Edits to a minibinder against a Lactococcus flavin oxidoreductase

The target is an NAD(P)H-dependent flavin oxidoreductase from Lactococcus, possibly one domain of it: MTWYHQLGIKYPLFQGGMAWATNVELVAVVSNNGALGIIGSGGRTASELQEMIRQTKRLTSSPFGVNLMLLDKNIDQLLQVICDEKISVVTTGAGSPKKYIDTIVANHIKLFPVVPSLKIAKKMLELPITGIIAEVMLSLNLRVTIV

The starting binder has 94 residues: DPFSFLQENFKGVKDEKFKKEFIKALEALDKVLKGKAKKVKIEFGEEVEKILKEFNIEISAIDIFKVLLGVYKDLKKNGKVKDYEEFFEFLKKN

Predicted complex (target, then binder):
Amino acid sequence: MTWYHQLGIKYPLFQGGMAWATNVELVAVVSNNGALGIIGSGGRTASELQEMIRQTKRLTSSPFGVNLMLLDKNIDQLLQVICDEKISVVTTGAGSPKKYIDTIVANHIKLFPVVPSLKIAKKMLELPITGIIAEVMLSLNLRVTIV
Amino acid sequence: DPFSFLQENFKGVKDEKFKKEFIKALEALDKVLKGKAKKVKIEFGEEVEKILKEFNIEISAIDIFKVLLGVYKDLKKNGKVKDYEEFFEFLKKN
């Protein structure tokens, strides 16, 4: 059973670099090409997130997700928008999602915390999460050989 | 274990060598997919491979570049980027 096909994507790959500036065209194009596009909600109001979700829906029929920066103070409002817009995949960063687990489970949201280390990953696995995102910097060690 | 995912992050990229290899990979893959070349080999470095094994992530560098090439072609068709150099800079900015 291929778990990422259950998300409607072709590769086990989520869009990165989503902290503070999200280009909805990039999100849509990523989702159209077999990975999961991710809207970054950091620093945004619920109204702004709702508009970004609706813009992305006009640009793609493929699934996409929303990232929550858990240090933000309006997470409850952002989660309500996510639920209202029927977004089923949420990634989280900058904190523990433990406070929001009941809402996430009740709304059938697939939760993927972004973790900086295996130690933090193991702590997150104590929660009813769907999966974990490991962030890597490709700039360090890419090699290309043409045969 | 729950599912593990690899997430790309271009915002810290400072290496002109990486930029050259990134563009080279896209050009080579495009040629292979068009039938103008037989094969391309794109490999992750040791640090990335360690992370993939630690988190039990099964993805190839070619799979990632197939997604990136598709993204490039769509953005070019929409007038957002005109060549691979602009695409690389677009990804760094976003």

The site is largely hydrophobic. The binder's first strand pairs with the target strand around Ile132 to Val136, its second pairs with target Arg143 to Val147, and its helices cover side chains such as target Tyr11, Leu26 and Val29. All structures and binding effects here are computed, and none has been tested experimentally.

Q: What does V67F+N94S do to the starting binder?

A: It is predicted to be neutral, and is set aside. In the third helix, the larger Phe67 adds target Val30 and Asn33 to valine's partners, while terminal Ser94 hydrogen-bonds to target Trp20. The binder also shifts and loses packing against target Val144, which may cancel those gains.

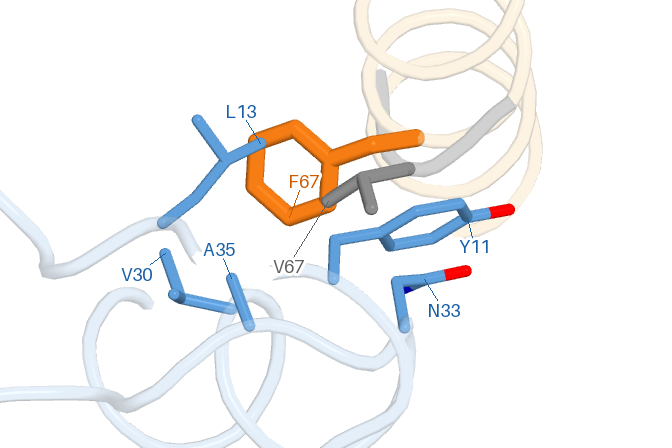
V67F near target Tyr11, Leu13, Val30 and Asn33, with the old side chain gray, the new one orange and target residues blue. Throughout, dashed lines are the polar contacts of just the one model drawn; some don't hold up in repeat predictions, and the text doesn't count them.

Q: What about F5I+F90Y?

A: Predicted affinity is higher, making this the best design so far. In the first strand, Ile5 keeps the backbone pairing and nestles against target Trp3, Leu13, Phe14 and Phe112. In the fourth helix, Tyr90 still covers target Leu26 and adds a hydrogen bond to target Asn23, plausibly through its hydroxyl. Either edit could be responsible.

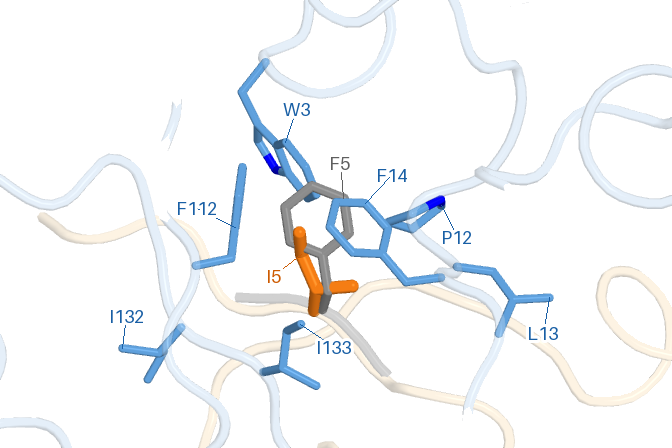
F5I among target Trp3, Leu13, Phe14 and Phe112.

Q: How does A28L+F55E fare?

A: It is predicted to bind worse. Leu28 meets target Ile146 just as alanine did. In the second helix, Phe55 lay against target Val115, Leu118 and Ile132, whereas Glu55 finds no lasting partner and the binder shifts. A short acidic side chain probably suits this greasy patch poorly.

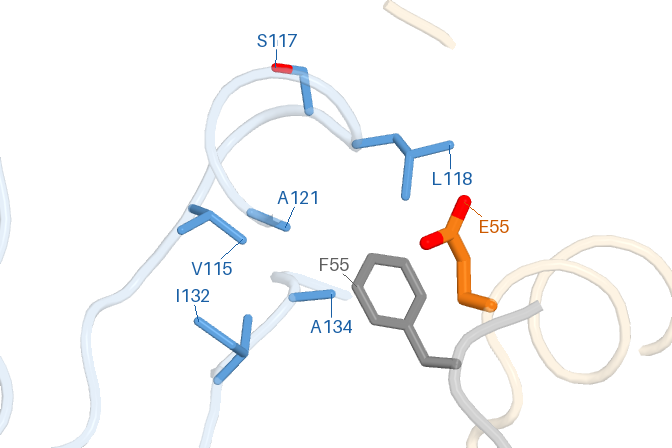
F55E near target Val115, Leu118, Ile132 and Ala134.

Q: And F44I+D63Q?

A: Computed binding goes down sharply. Ile44, in a binder loop, only grazes target Leu138, where phenylalanine rested, and Gln63 keeps aspartate's contact with target Tyr11. These modest changes do not explain so large a drop.

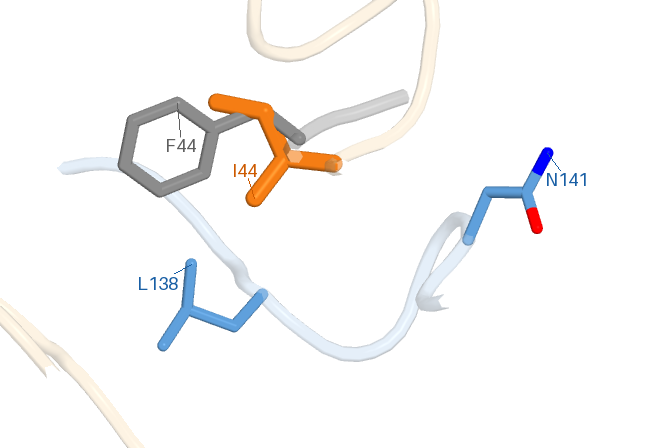
F44I beside target Leu138 and Asn141.

Q: What follows from I42T+G70A?

A: The pair is predicted to be strongly deleterious, with no reliable placement of the binder. Ile42 in the second strand and Gly70 in the third helix hardly contacted the target, so the trouble may lie in the binder's own fold.

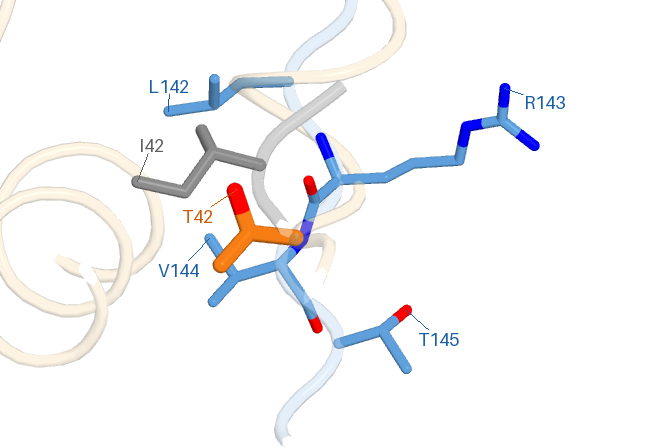
I42T overlaid on the earlier pose, near target Leu142, Arg143 and Val144.

Q: What happens with A25E+I42V?

A: It comes out far behind in the prediction, and its position is uncertain. Ala25, in the first helix, sat against target Val144, an awkward neighbor for a larger, charged glutamate. Trimming binder Ile42 may also matter.

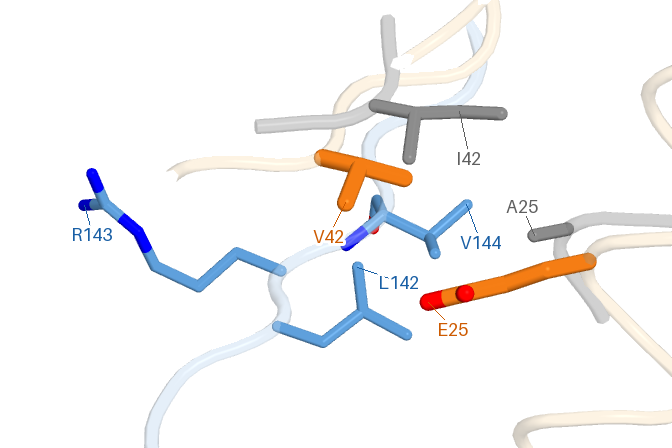
I42V and A25E overlaid on the earlier pose, near target Leu142, Arg143 and Val144.

Q: Where does Q7M+I42Q land?

A: Predicted affinity is much lower, without a trustworthy complex. Gln7, in the first strand, hydrogen-bonded to the backbone of target Gln15, a role methionine's side chain is ill suited for. Binder position 42 turns polar too, so the cause is unresolved.

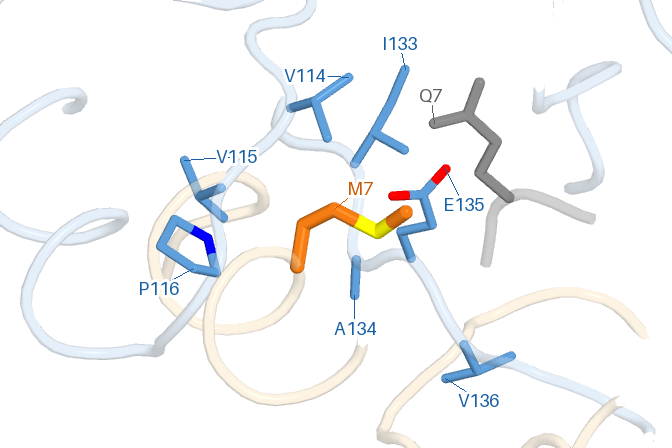
Q7M overlaid on the earlier pose, near target Ile133, Ala134, Glu135 and Val136.

Q: What is the effect of I5Q+K39F?

A: Computed binding falls steeply, and no dependable arrangement emerges. Glutamine would bring a polar amide into the hydrophobic pocket Ile5 filled, a plausible cost. Phenylalanine meanwhile replaces Lys39, which paired the second strand with target Val147.

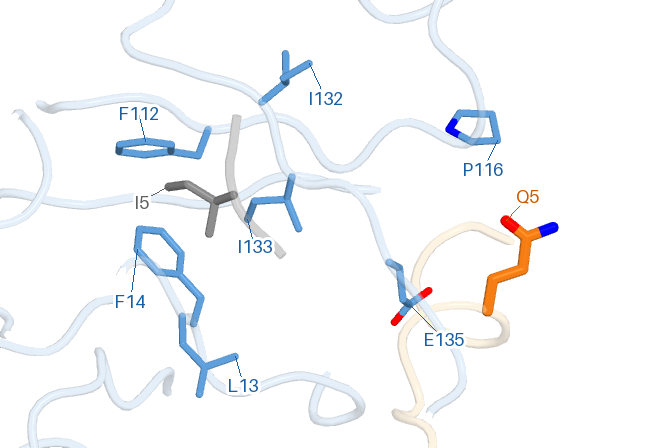
I5Q overlaid on the earlier pose, near target Leu13, Phe14 and Phe112.

Q: How about F3W+E21H?

A: It is predicted to bind far worse, with its docking in doubt. Phe3, opening the first strand, lay against target Trp3 and Thr130, where tryptophan may be too bulky. Glu21, in the first helix, had hydrogen-bonded to the backbone of target Val144.

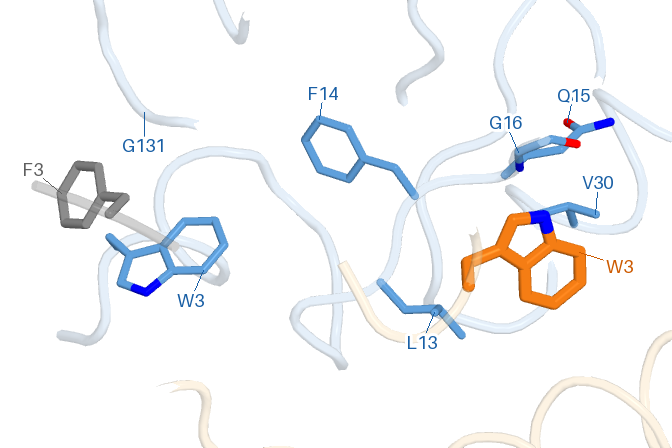
F3W overlaid on the earlier pose, near target Trp3, Leu13 and Phe14.

Q: What does K38L+E54K bring?

A: Predicted affinity drops a long way, and the model cannot place the binder with confidence. Lys38 only skimmed target Val147, while Glu54 leaned on target Leu118. One charge is removed and another reversed, but the contacts offer no clear explanation.

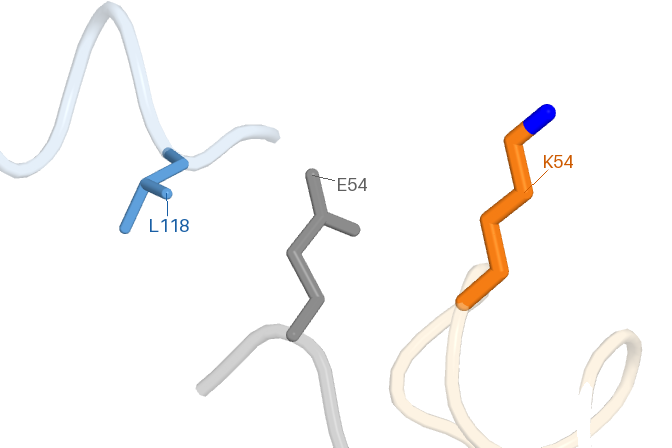
E54K overlaid on the earlier pose, beside target Leu118.

Q: And F18V+E54W?

A: This design comes out behind in the prediction. Phe18, in the first helix, covered target Leu138, Ser139 and Leu142; valine, probably too short, merely brushes target Leu140. Trp54 gives up the contact with target Leu118, and the binder shifts, unpairing its Phe3 from target Ile132.

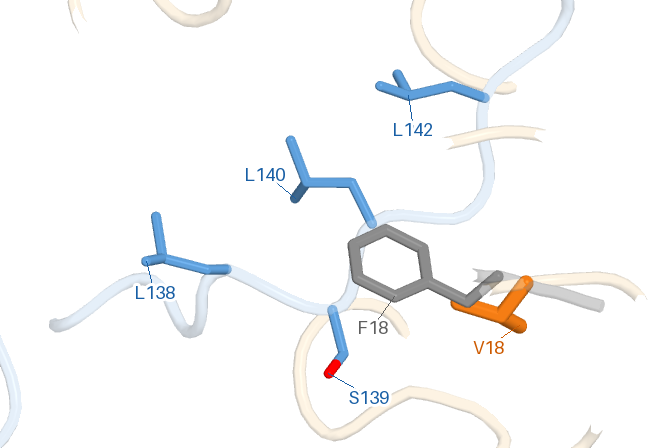
F18V near target Leu138, Ser139, Leu140 and Leu142.

Q: How does K41S+G70S turn out?

A: The edits are predicted to be strongly deleterious together, leaving the binding geometry uncertain. Lys41 paired with and lay against target Thr145, and serine offers less surface and weaker strand preference. Binder position 70 also gains a side chain, possibly where there is little room.

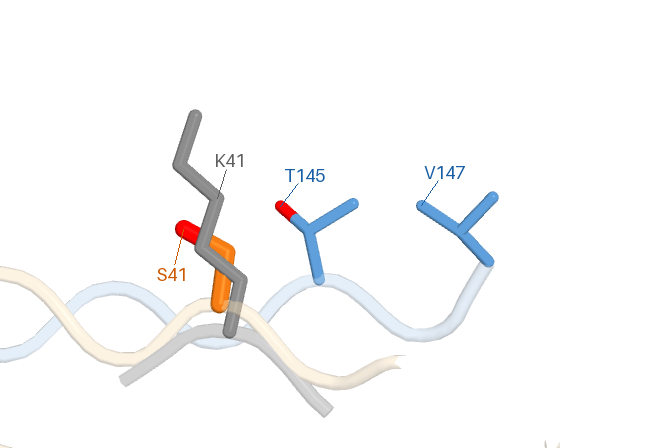
K41S beside target Thr145 and Val147.

Q: What comes of P2N+F3Y?

A: Computed binding goes up, and this becomes the best design so far. Asn2 keeps proline's contact with target Leu125 and, being able to donate hydrogen bonds, engages the backbone of target Ile129 and Thr130. Tyr3 stays against target Trp3 and adds backbone pairing with Thr130. The strand's start may thus be better secured.

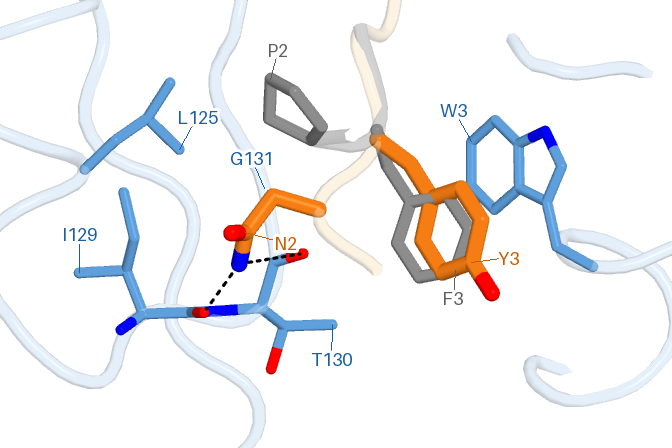
F3Y and P2N near target Trp3, Leu125, Ile129 and Thr130.

Q: What does E8V+E21Q do?

A: It is predicted to be beneficial and is carried forward. Val8 keeps the contact with target Leu138, although the backbone bond to target Gly16 goes. Gln21 loses glutamate's bond to target Val144. Shedding acidic groups beside a hydrophobic surface may outweigh these losses, and valine favors strands.

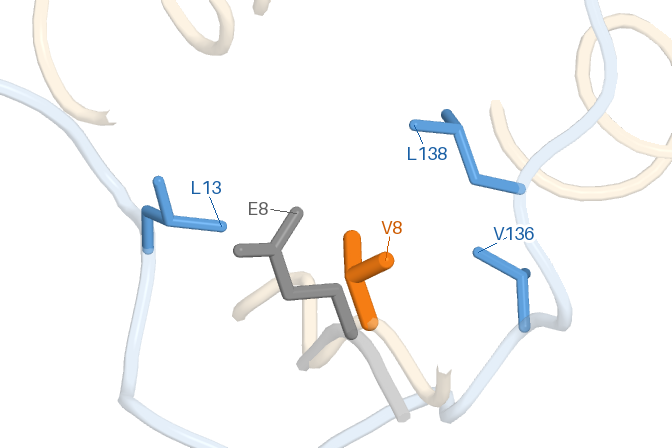
E8V near target Leu13, Val136 and Leu138.

Q: What about I5F+G70K?

A: The design is predicted to bind much worse. Phe5 still occupies the pocket with its backbone pairing intact, though it leaves target Leu13 and Ile133. Lys70 reaches target Asn33 but brings its positive charge near target Lys10, and binder Val71 loses Asn33. Repulsion or crowding is plausible, although the reversion may contribute.

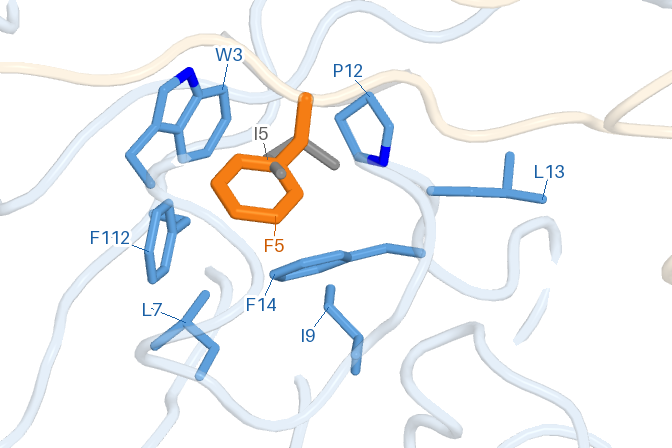
I5F among target Trp3, Leu13, Phe14 and Phe112.

Q: Where does Y3F+G12N leave things?

A: Predicted affinity is about unchanged, and the edits are not kept. Phe3 retains target Trp3 but loses the pairing with Thr130, while Asn12, in a binder loop, gains contact with target Met137. Either the effects offset each other or neither matters much.

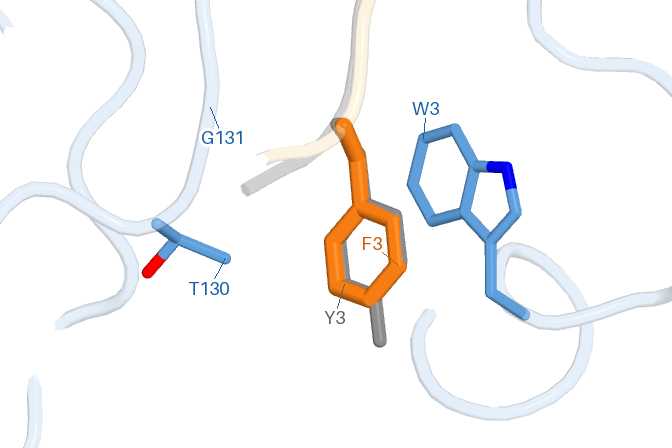
Y3F near target Trp3, Thr130 and Gly131.

Q: What happens with F44L+F55R?

A: It comes out ahead in the prediction and becomes the best design so far. Leu44 only lightly meets the target loop around Leu138, where phenylalanine rested. Arg55 keeps target Leu118 and Ala134 and adds a hydrogen bond to the backbone of target Val115. Unlike glutamate, arginine has a long stalk and a donor tip, which may explain its fit, though this step does not separate the edits.

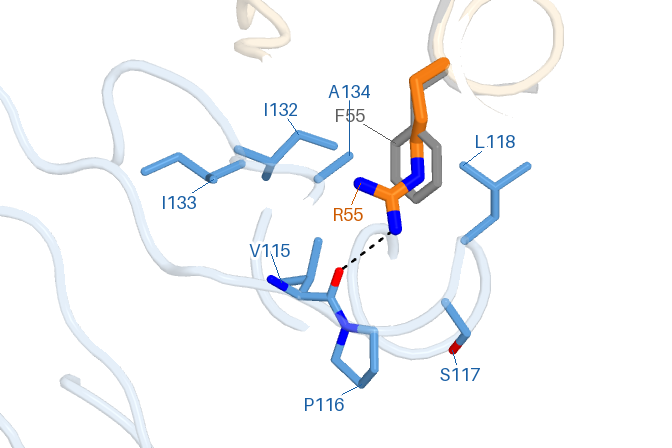
F55R near target Val115, Leu118 and Ala134.

The best design overall carries P2N+F3Y+F5I+E8V+E21Q+F44L+F55R+F90Y and is predicted to bind far better than the start, with a confidently modeled interface: DNYSILQVNFKGVKDEKFKKQFIKALEALDKVLKGKAKKVKIELGEEVEKILKERNIEISAIDIFKVLLGVYKDLKKNGKVKDYEEFFEYLKKN

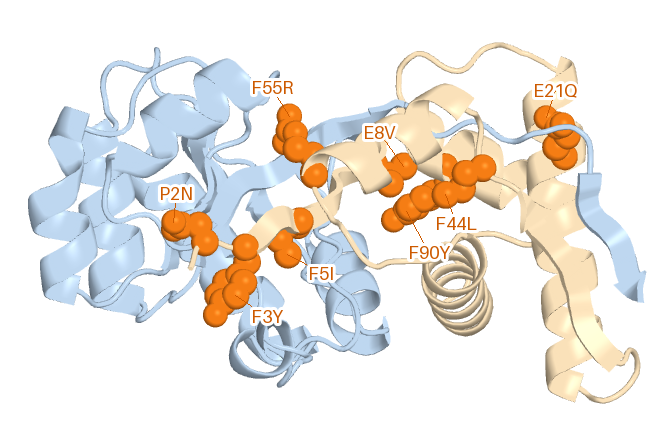
The final complex, with the target pale blue, the binder pale orange and side chains changed from the start as orange spheres.

The predictions favor a binder that pairs a strand with each of the two target strands and covers the hydrophobic surface around them. Along the binder's first strand, they favor asparagine at 2, tyrosine or phenylalanine at 3, isoleucine in the pocket at 5, glutamine at 7 and valine at 8. Elsewhere on the binder, they favor phenylalanine at 18 against the target's leucine-rich loop, neutral glutamine at 21, and side chains that combine packing with hydrogen bonding, namely arginine at 55 and tyrosine at 90.

The predictions argue against polar residues at binder position 5, tryptophan at 3, and glutamate at 25 or 55. They also favor leaving binder Ile42 and Gly70 alone: despite their scant target contact, every design that changes either is predicted to be far worse. Because all edits came in pairs, each single-position preference remains an inference.